Binding a cyanobacterial racemase family protein with a minibinder

Our target is an aspartate/glutamate racemase family protein from Cyanophyceae, and our binder is a miniprotein of 79 residues.

Target sequence: MSSQNNREILGILGGIGPLASAAFLKTIYEYTLGEREQDSPIALLYSDPTFPDRTQVLLAGEEEELLEQLIQSLKRMSSFGVAKIVICCITSHHLFARYPLEIREKLISLIDVTLNRVIQSQKQHLLVCTKGTRRLEIFQKHPLWEKAKDYLVLPQGEDIQNIHDVIYQIKQNVDLEMLVPVFEDLLEKYQVESFVAGCTEIHLFSKYFSGHHTPYSSVDPLIIIAEKLAANQLFSLESVK

Starting binder: MSRRGRRRAEREALLRRTAALVRALRRYQREKRARGERGDLEALRKLLRFYFIHFDVTLSARRDGDGFILYIDGKPYRV

In silico complex, binder last:
């Protein structure tokens, strides 16, 4: 990490779910730690698990309380002096356009990061996300969707609910190793060798597969952010939101 | 869909979910045995609870040798 970014703070709004944001913080340092730990980036994780269930609230059309809580937390982090903020929850990106402009200017969109890498990859990925993200069409409504869609395989039928349930098992700290074969069977069903971590809990599968000899890879926005941070490229990203 | 058709569809969904889990756990157990390790019974019980959370069926498991027997809706499955 170059010294030009030593004092810039990355904010992480986490706790939504708490295991995913904890894993993300660890991933950041797994990618950025070098010879001197004192050269590592400064991160502020605000882990607040008290947000209502994002899928439940958003699909019910009862988003106002969730939005107010998100804005208050983001304002608190912004007032601390963070340079950029990652909301460690893809489903909550549904509310992106409703954040105040001064907050949006600091946000790194996980959807942007993901779809740009999907386009660059030029290969097929299974889009793994919550029922909420799928039904709200969070990826499909993004301007990059038209370029990315030919590289994305969408789960069908009961698999939408089955994937949602796996995500919630991860949120409940069910043994990941027991879930891995379930997830591998899904990838085989859709005949892909790659998946998009379209939910931050799927980051735990990304880390598992990167540490094992498997044919599977992922497009995971949390890993991409850690890579950019390690390459001293995160804080130079354009904030054209 | 009739009440009988709905009950049949639910039973078929349970069987598909069960087959998927049993297949996955047998692969997990093969990998554990290859490393000389044993699975965790309490972790398995937690998995069963959440894996079948949308079904109203009885669930239990016990250790059986170097593996487990699952009881899903009263039927045994060795993993």
């Amino acid at each position: 990490m170059s010294s030009q970014n030593n004092r810039e703070i990355l904010g992480i709004l986490g706790g939504i779910g708490p295991l995913a944001s904890a894993a993300f913080l660890k991933t950041i340092y797994e990618y950025t730690l070098g010879e001197r730990e004192q050269d590592s980036p400064i991160a502020l994780l605000y882990s607040d698990p008290t947000f209502p269930d994002r899928t439940q609230v958003l699909l019910a059309g009862e988003e106002e309380e969730l939005l107010e809580q998100l804005i208050q937390s983001l304002k608190r982090m912004s007032s601390f002096g963070v340079a950029k903020i990652v909301i460690c929850c893809i489903t909550s990106h549904h509310l992106f356009a409703r954040y105040p402009l001064e907050i949006r200017e600091k946000l790194i969109s996980l959807i942007d990061v993901t779809l740009n890498r999907v386009i660059q990859s030029q290969k097929q990925h299974l889009l793994v996300c919550t029922k909420g993200t799928r039904r709200l069409e969070i990826f499909q409504k993004h301007p990059l969707w038209e370029k990315a869609k030919d590289y994305l395989v969408l789960p069908q039928g009961e698999d939408i609910q089955n994937i949602h349930d796996v995500i919630y098992q991860i949120k409940q700290n069910v043994d990941l190793e027991m879930l891995v074969p379930v997830f591998e069977d899904l990838l085989e069903k859709y005949q892909v060798e790659s998946f998009v971590a379209g939910c931050t809990e799927i980051h735990l599968f990304s880390k598992y597969f990167s540490g094992h000899h498997t044919p599977y890879s992922s497009v995971d926005p949390l890993i991409i952010i850690a890579e950019k941070l390690a390459a001293n490229q995160l804080f130079s990203l354009e904030s054209v939101k | 869909m009739s009440r009988r058709g709905r009950r049949r569809a639910e039973r078929e969904a349970l069987l598909r979910r069960t087959a998927a889990l049993v297949r996955a756990l047998r692969r997990y157990q093969r990998e554990k045995r290859a490393r000389g390790e044993r699975g965790d019974l309490e972790a398995l019980r937690k998995l069963l609870r959440f894996y079948f959370i949308h079904f109203d069926v009885t669930l239990s498991a016990r250790r059986d040798g170097d593996g487990f027997i699952l009881y899903i809706d009263g039927k045994p499955y060795r993993v």

The site is a mostly helical stretch of the target from Glu158 to Glu188, with Tyr208 nearby. It carries many acidic side chains, including Asp165, Glu177, Glu184 and Asp185, around a nonpolar patch formed by Val174, Met178, Leu179, Pro181 and Val182. The binder presents its first and second helices to this surface.

Every structure and binding outcome here comes from prediction, and nothing has been measured. Each step makes one or more swaps in the current lead, the best design so far, and is judged against it.

Step 1. We begin with Arg16→Met, which the calculation strongly disfavors. In the starting design, Arg16 on the binder's first helix forms a salt bridge with the target's Glu158. Methionine is long and flexible too, but it has no charge, and the variant cannot be placed on the target with confidence. We can infer that this charge pair helps anchor the helix, and we keep the arginine.

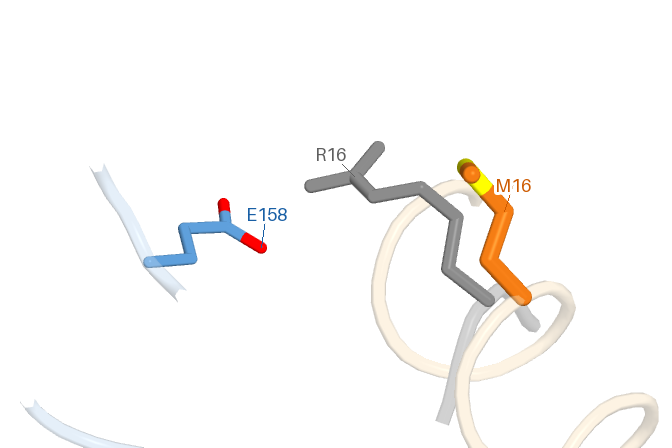
Arg16→Met beside the target's Glu158, with the old side chain in gray, the new one in orange and target residues in blue. These views use one predicted model apiece and draw its polar contacts as dashes; the text follows the consensus of the predictions, so the two can differ.

Step 2. Ala24→Phe, Tyr28→Ile and Lys32→His together make a much poorer predicted binder. All three lie on the first helix. Ala24 rests against the target's Pro181 and Val182, Tyr28 lies over Glu177 and Met178, and Lys32 pairs with Glu177. Crowding, the loss of an aromatic face or the loss of a charge could each be responsible, but no reliable pose emerges, and we cannot separate them.

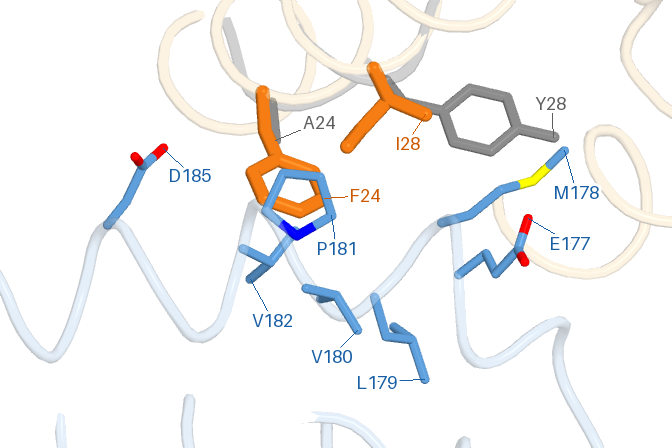
Ala24→Phe and Tyr28→Ile, laid onto the earlier design's pose, near the target's Glu177, Met178, Pro181 and Val182.

Step 3. Lys46→Tyr is predicted to weaken binding considerably. From the second helix, the binder's Lys46 donates a hydrogen bond to the backbone of the target's Gln172 and leans on Val174. A rigid ring is probably ill suited to a job done by a flexible chain with a charged tip, although the new pose is too uncertain to show this.

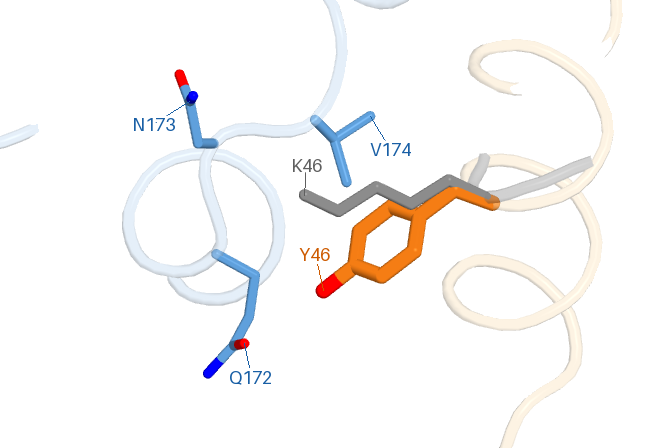
Lys46→Tyr, laid onto the earlier design's pose, beside the target's Gln172, Asn173 and Val174.

Step 4. With Arg27→Glu, Leu44→Pro and Phe50→Val, the modelled interface deteriorates sharply. The binder's Arg27 lies against the target's Pro181, hydrogen-bonds to its backbone and pairs with Glu184 and Asp185, so a glutamate here would face its own charge. Leu44 only grazes Met178, but proline tends to break a helix. Phe50 covers the target's Gln169, Gln172 and Val174, a span valine could hardly match. With no dependable pose, all three remain suspects.

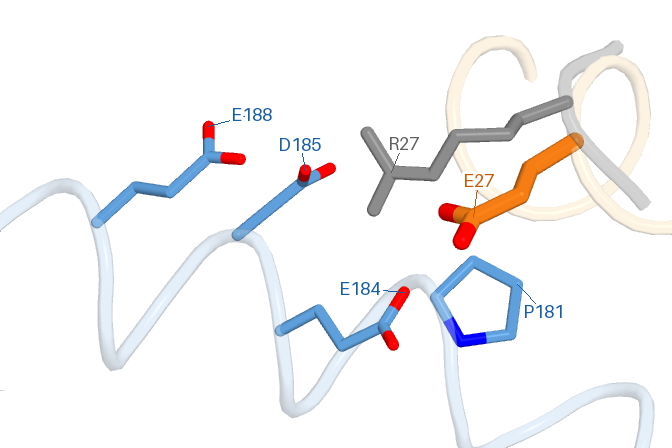
Arg27→Glu, laid onto the earlier design's pose, near the target's Pro181, Glu184, Asp185 and Glu188.

Step 5. Leu21→Phe gives a far poorer predicted binder. Leu21, on the first helix, only brushes the target's Val182, yet the variant has no trustworthy placement. So light a contact does not explain the result; perhaps the ring disturbs the packing between the binder's own helices.

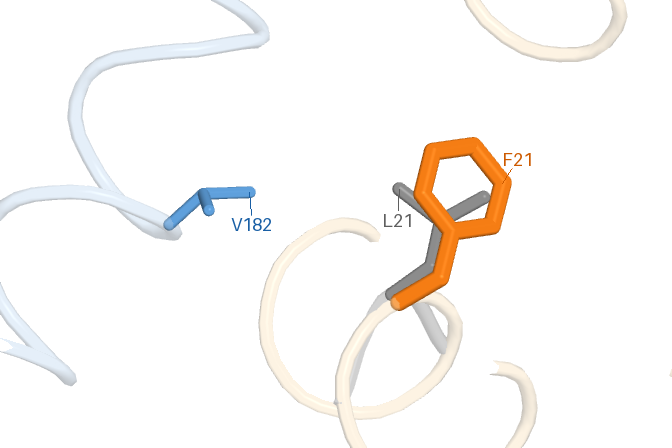
Leu21→Phe, laid onto the earlier design's pose, next to the target's Val182.

Step 6. The calculation heavily disfavors Leu47→Glu. Leu47 projects from the second helix onto the target's Val174 and Met178, and with glutamate there the model finds no convincing arrangement. The likely reason is that a carboxylate must shed its water to enter this greasy patch and finds no positive partner in return. The starting design is still the current lead.

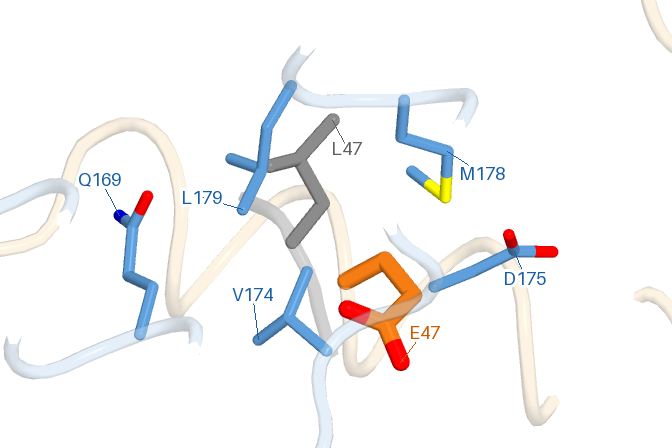
Leu47→Glu among the target's Gln169, Val174, Asp175, Met178 and Leu179.

Step 7. At the same position, Leu47→Phe is predicted to strengthen binding greatly. The ring keeps leucine's contacts with the target's Val174 and Met178 and also reaches Leu179 and Val182, which suggests that it fills the nonpolar patch more completely. The gain comes even though the binder's Arg17 loses its salt bridge to the target's Asp165, and the binder's Glu37 moves close to the like-charged Glu177. This variant becomes the current lead.

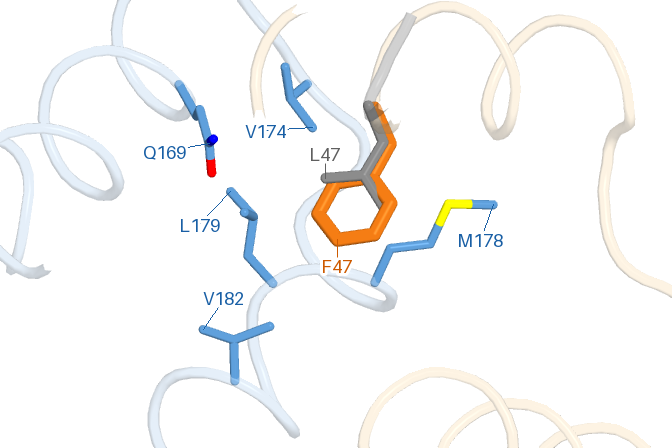
Leu47→Phe against the target's Val174, Met178, Leu179 and Val182.

Step 8. Glu10→Arg leaves predicted binding essentially unchanged. Positive charge might seem attractive against an acidic site, but neither side chain at this early position on the first helix makes a lasting contact with the target. Apparently a charge needs a partner within reach, and the swap is not carried forward.

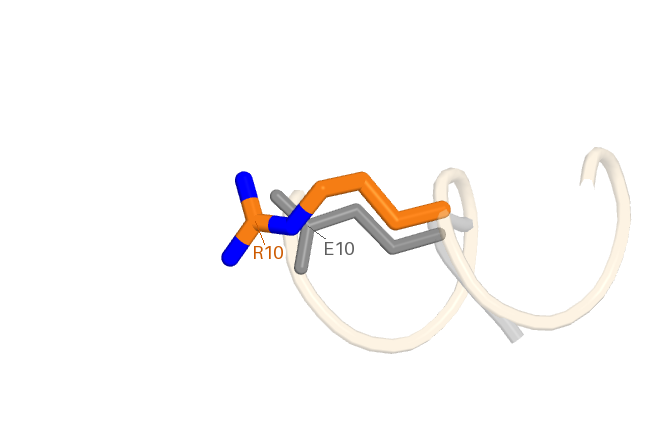
Glu10→Arg, with no target residue close enough to be drawn.

Step 9. The modelled interface deteriorates badly with Tyr28→Met. The binder's Tyr28 lies across the target's Glu177 and Met178, and without it the pose becomes uncertain. This time the position changes alone, so we can infer that nonpolar character is not enough: the broad ring, and possibly its hydroxyl, seems to matter. That fits the isoleucine variant of step 2 as well.

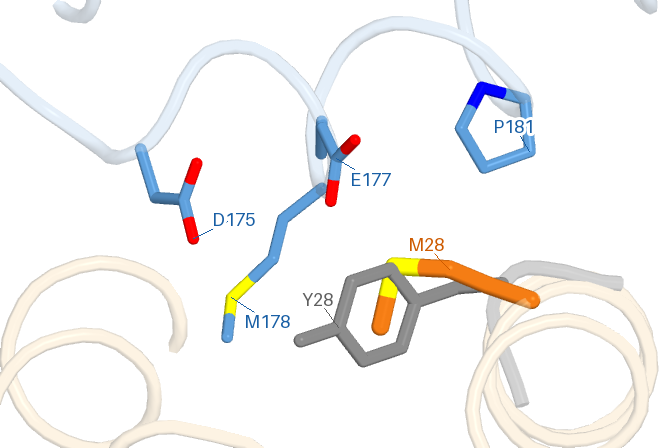
Tyr28→Met near the target's Asp175, Glu177, Met178 and Pro181.

Step 10. Arg23→Lys with Leu44→Tyr is strongly disfavored by the calculation. The binder's Arg23 forms a salt bridge with the target's Asp185, which the shorter lysine scarcely reaches. Tyr44 sits on the target's Met178, as Leu44 does in the current lead. Elsewhere, the binder's Arg27 loses a salt bridge to Glu188, and its Phe50 loses a backbone hydrogen bond to Gln169. There are gains too, including the return of Arg17's pairing with the target's Asp165, so the contacts only partly explain the drop, and neither swap can be singled out.

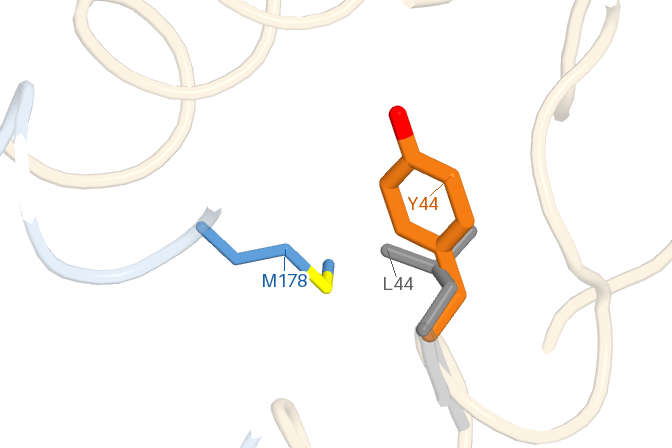
Leu44→Tyr beside the target's Met178.

Step 11. Ala43→Glu and Ile53→Ala yield a much poorer predicted binder. In the current lead, Ala43 on the second helix sits against the target's Asp175, so glutamate would bring both bulk and negative charge up to an acid. Ile53, in a binder loop, has no persistent target contact but may support the fold. The variant has no reliable pose, and either swap could contribute.

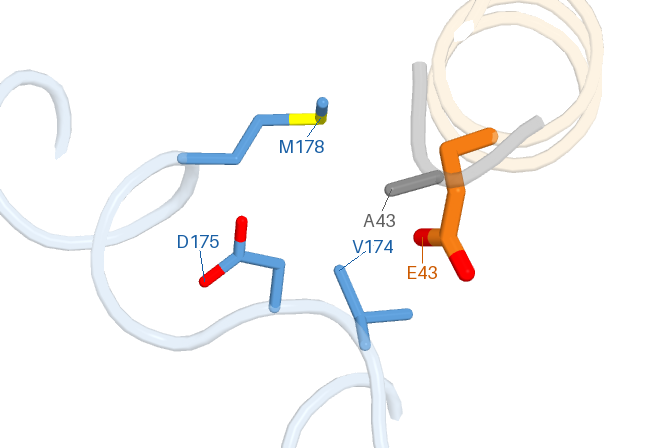
Ala43→Glu near the target's Val174, Asp175 and Met178.

Step 12. Phe50→Leu and Tyr51→His, neighbors on the second helix, are together favored by the calculation. Leu50 keeps the backbone hydrogen bond to the target's Gln169 and still rests on Gln172, but gives up phenylalanine's packing against Gln169 and Val174. His51 only skims Gln169, whereas Tyr51 lay against Val182. Meanwhile, the binder's Arg17 regains its salt bridge with Asp165, and its Leu25 settles onto Met178. The local contacts do not explain the gain, though smaller side chains may let the helices seat better. Both swaps enter the current lead.

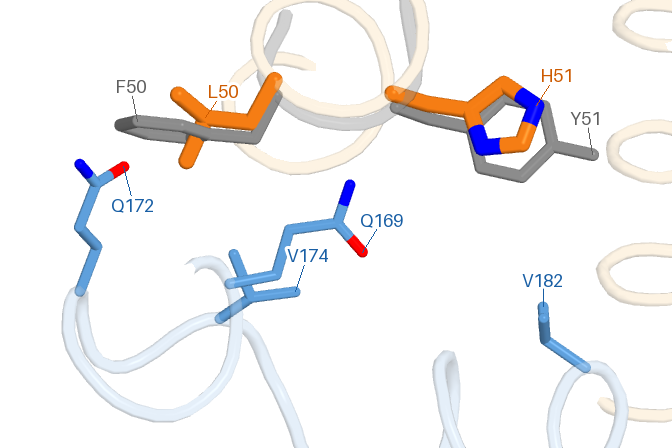
Phe50→Leu and Tyr51→His near the target's Gln169, Gln172, Val174 and Val182.

Step 13. Tyr28→His, Lys46→Arg and Phe47→Leu are predicted to weaken binding severely, and no credible pose remains. The swaps replace the binder's tyrosine over the target's Glu177 and Met178, alter its hydrogen-bond donor to the Gln172 backbone, and remove the ring on Val174, Met178 and Leu179. Step 7 suggests that returning to leucine is costly, but we cannot tell how much the other swaps add.

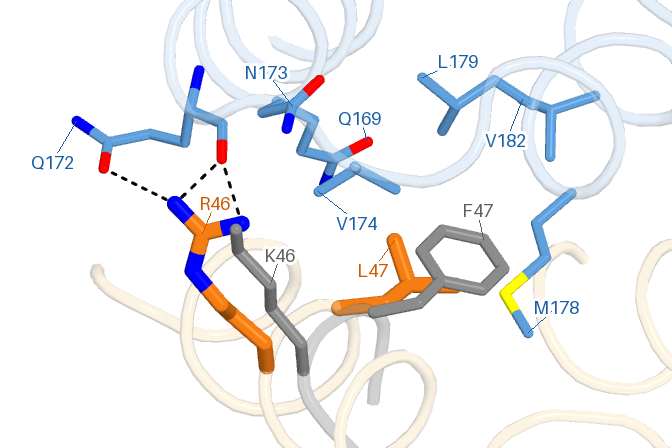
Phe47→Leu and Lys46→Arg near the target's Gln172, Val174, Met178 and Leu179.

Step 14. The calculation disfavors Ala24→Tyr with His54→Ser by a wide margin. The binder now adopts a different pose. Ala24 fitted against the target's Pro181 and Val182, but Tyr24 lands on Asp175 and Met178. In the loop after the second helix, His54 hydrogen-bonded to the target's Asp165, while Ser54 bonds to Asp185 instead. Plausibly the ring has no room in the original arrangement, although losing the histidine may also release it.

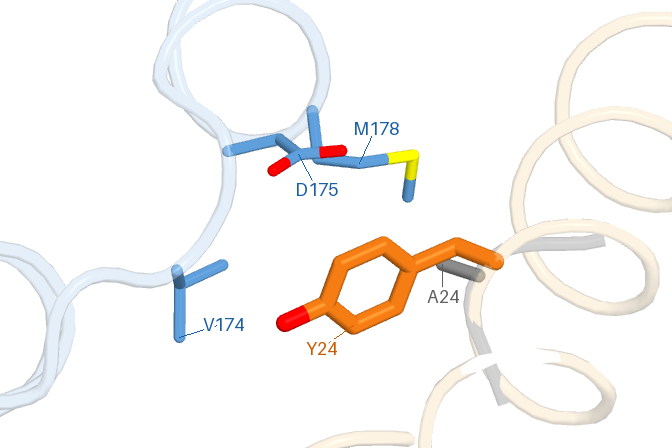
Ala24→Tyr, with the old binder laid onto the new pose, near the target's Val174, Asp175 and Met178.

Step 15. With Arg17→Met and Phe47→His, the modelled interface deteriorates markedly. The binder's Arg17 hydrogen-bonds to the target's Asn162 and pairs with Asp165; methionine can do neither and merely brushes Asn162. His47 still meets the target's Val174 and Met178 but no longer packs against Leu179. A smaller, more polar ring probably suits that patch less well, though the two losses arrive together and cannot be weighed apart.

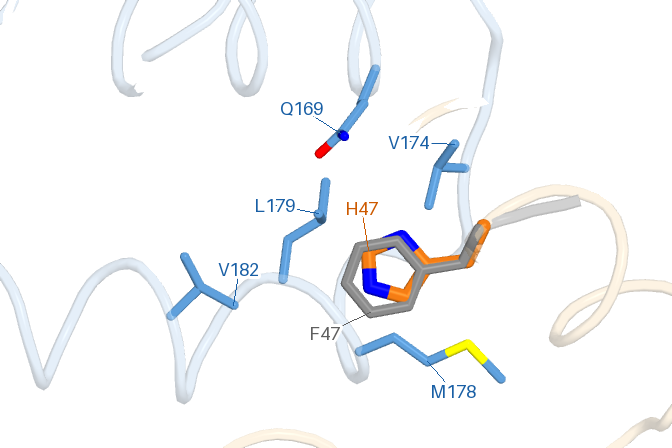
Phe47→His among the target's Val174, Met178, Leu179 and Val182.

Step 16. Ala24→Thr, Asp40→Ser and Leu50→Arg produce a far poorer predicted binder, whose position on the target is in doubt. Threonine adds a branch where the binder's Ala24 fits against Pro181 and Val182. Asp40, in a binder loop, hardly touches the target's Met178. Arginine puts a long, charged chain where Leu50 rests on the target's Gln172. Crowding at binder position 24 or 50 is a reasonable guess, but no swap is isolated.

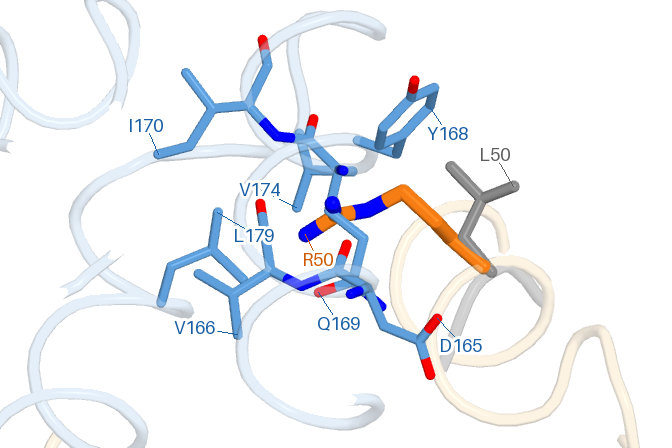
Leu50→Arg, laid onto the earlier design's pose, near the target's Asp165, Tyr168, Gln169 and Val174.

Step 17. Glu31→Arg, His51→Tyr and Pro76→Thr make a better predicted binder. On the first helix, Glu31 had no stable target contact, whereas Arg31 forms a salt bridge with the target's Glu184. The restored Tyr51 only skims Gln169, as histidine did, and position 76, on the binder's third strand, stays clear of the target. The binder's Leu25 loses its packing on Met178. The new charge pair is the most visible explanation, but it is not tested alone, and all three swaps are carried forward.

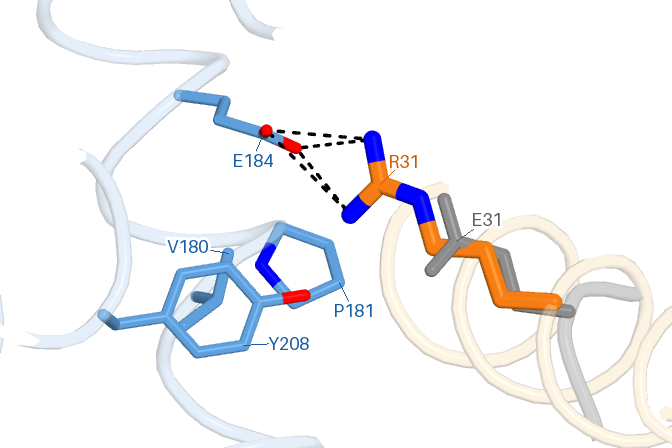
Glu31→Arg near the target's Val180, Pro181, Glu184 and Tyr208.

That variant is the best design overall. It has a confidently modelled interface and is a far better predicted binder than the start, from which it differs by Glu31→Arg, Leu47→Phe, Phe50→Leu and Pro76→Thr.

Final binder: MSRRGRRRAEREALLRRTAALVRALRRYQRRKRARGERGDLEALRKFLRLYFIHFDVTLSARRDGDGFILYIDGKTYRV

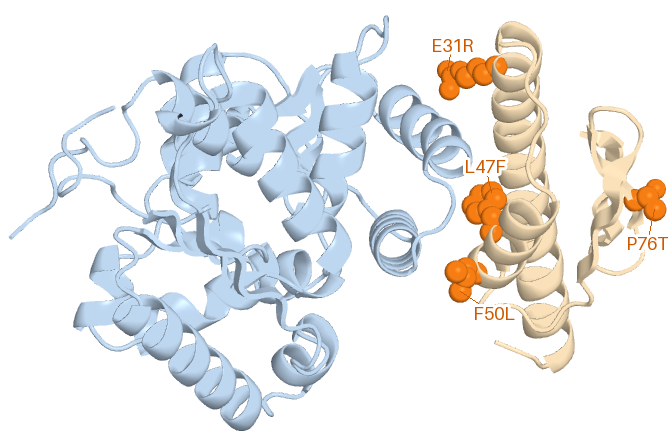
The final complex, with the target in pale blue, the binder in pale orange and the side chains that differ from the start as orange spheres.

So what does this target want? The predictions favor a well-filled nonpolar center. Phenylalanine at binder position 47 covers the target's Val174, Met178 and Leu179, and tyrosine at 28 lies over Glu177 and Met178; single swaps support both. Alanine at 24 and leucine at 44 and 50 complete the packing, on evidence from combined swaps only.

Around that center, the predictions favor positive side chains within reach of the target's acids: the binder's Arg16 at Glu158, Arg27 at Glu184, Asp185 and Glu188, Arg31 at Glu184, and Lys32 and Arg35 at Glu177. Hydrogen bonds run from the binder's Arg17 to Asn162, Lys46 to the Gln172 backbone, and His54 to Asp165. Among these polar positions, only 16 and 46 are tested alone.

The predictions disfavor an acid at binder position 47, methionine at 16 or 28, phenylalanine at 21 and tyrosine at 46. Less certainly, they argue against larger side chains at 24 and acids at 27 or 43, which face acids on the target. Positive charge added away from the interface, as at position 10, brings no predicted benefit.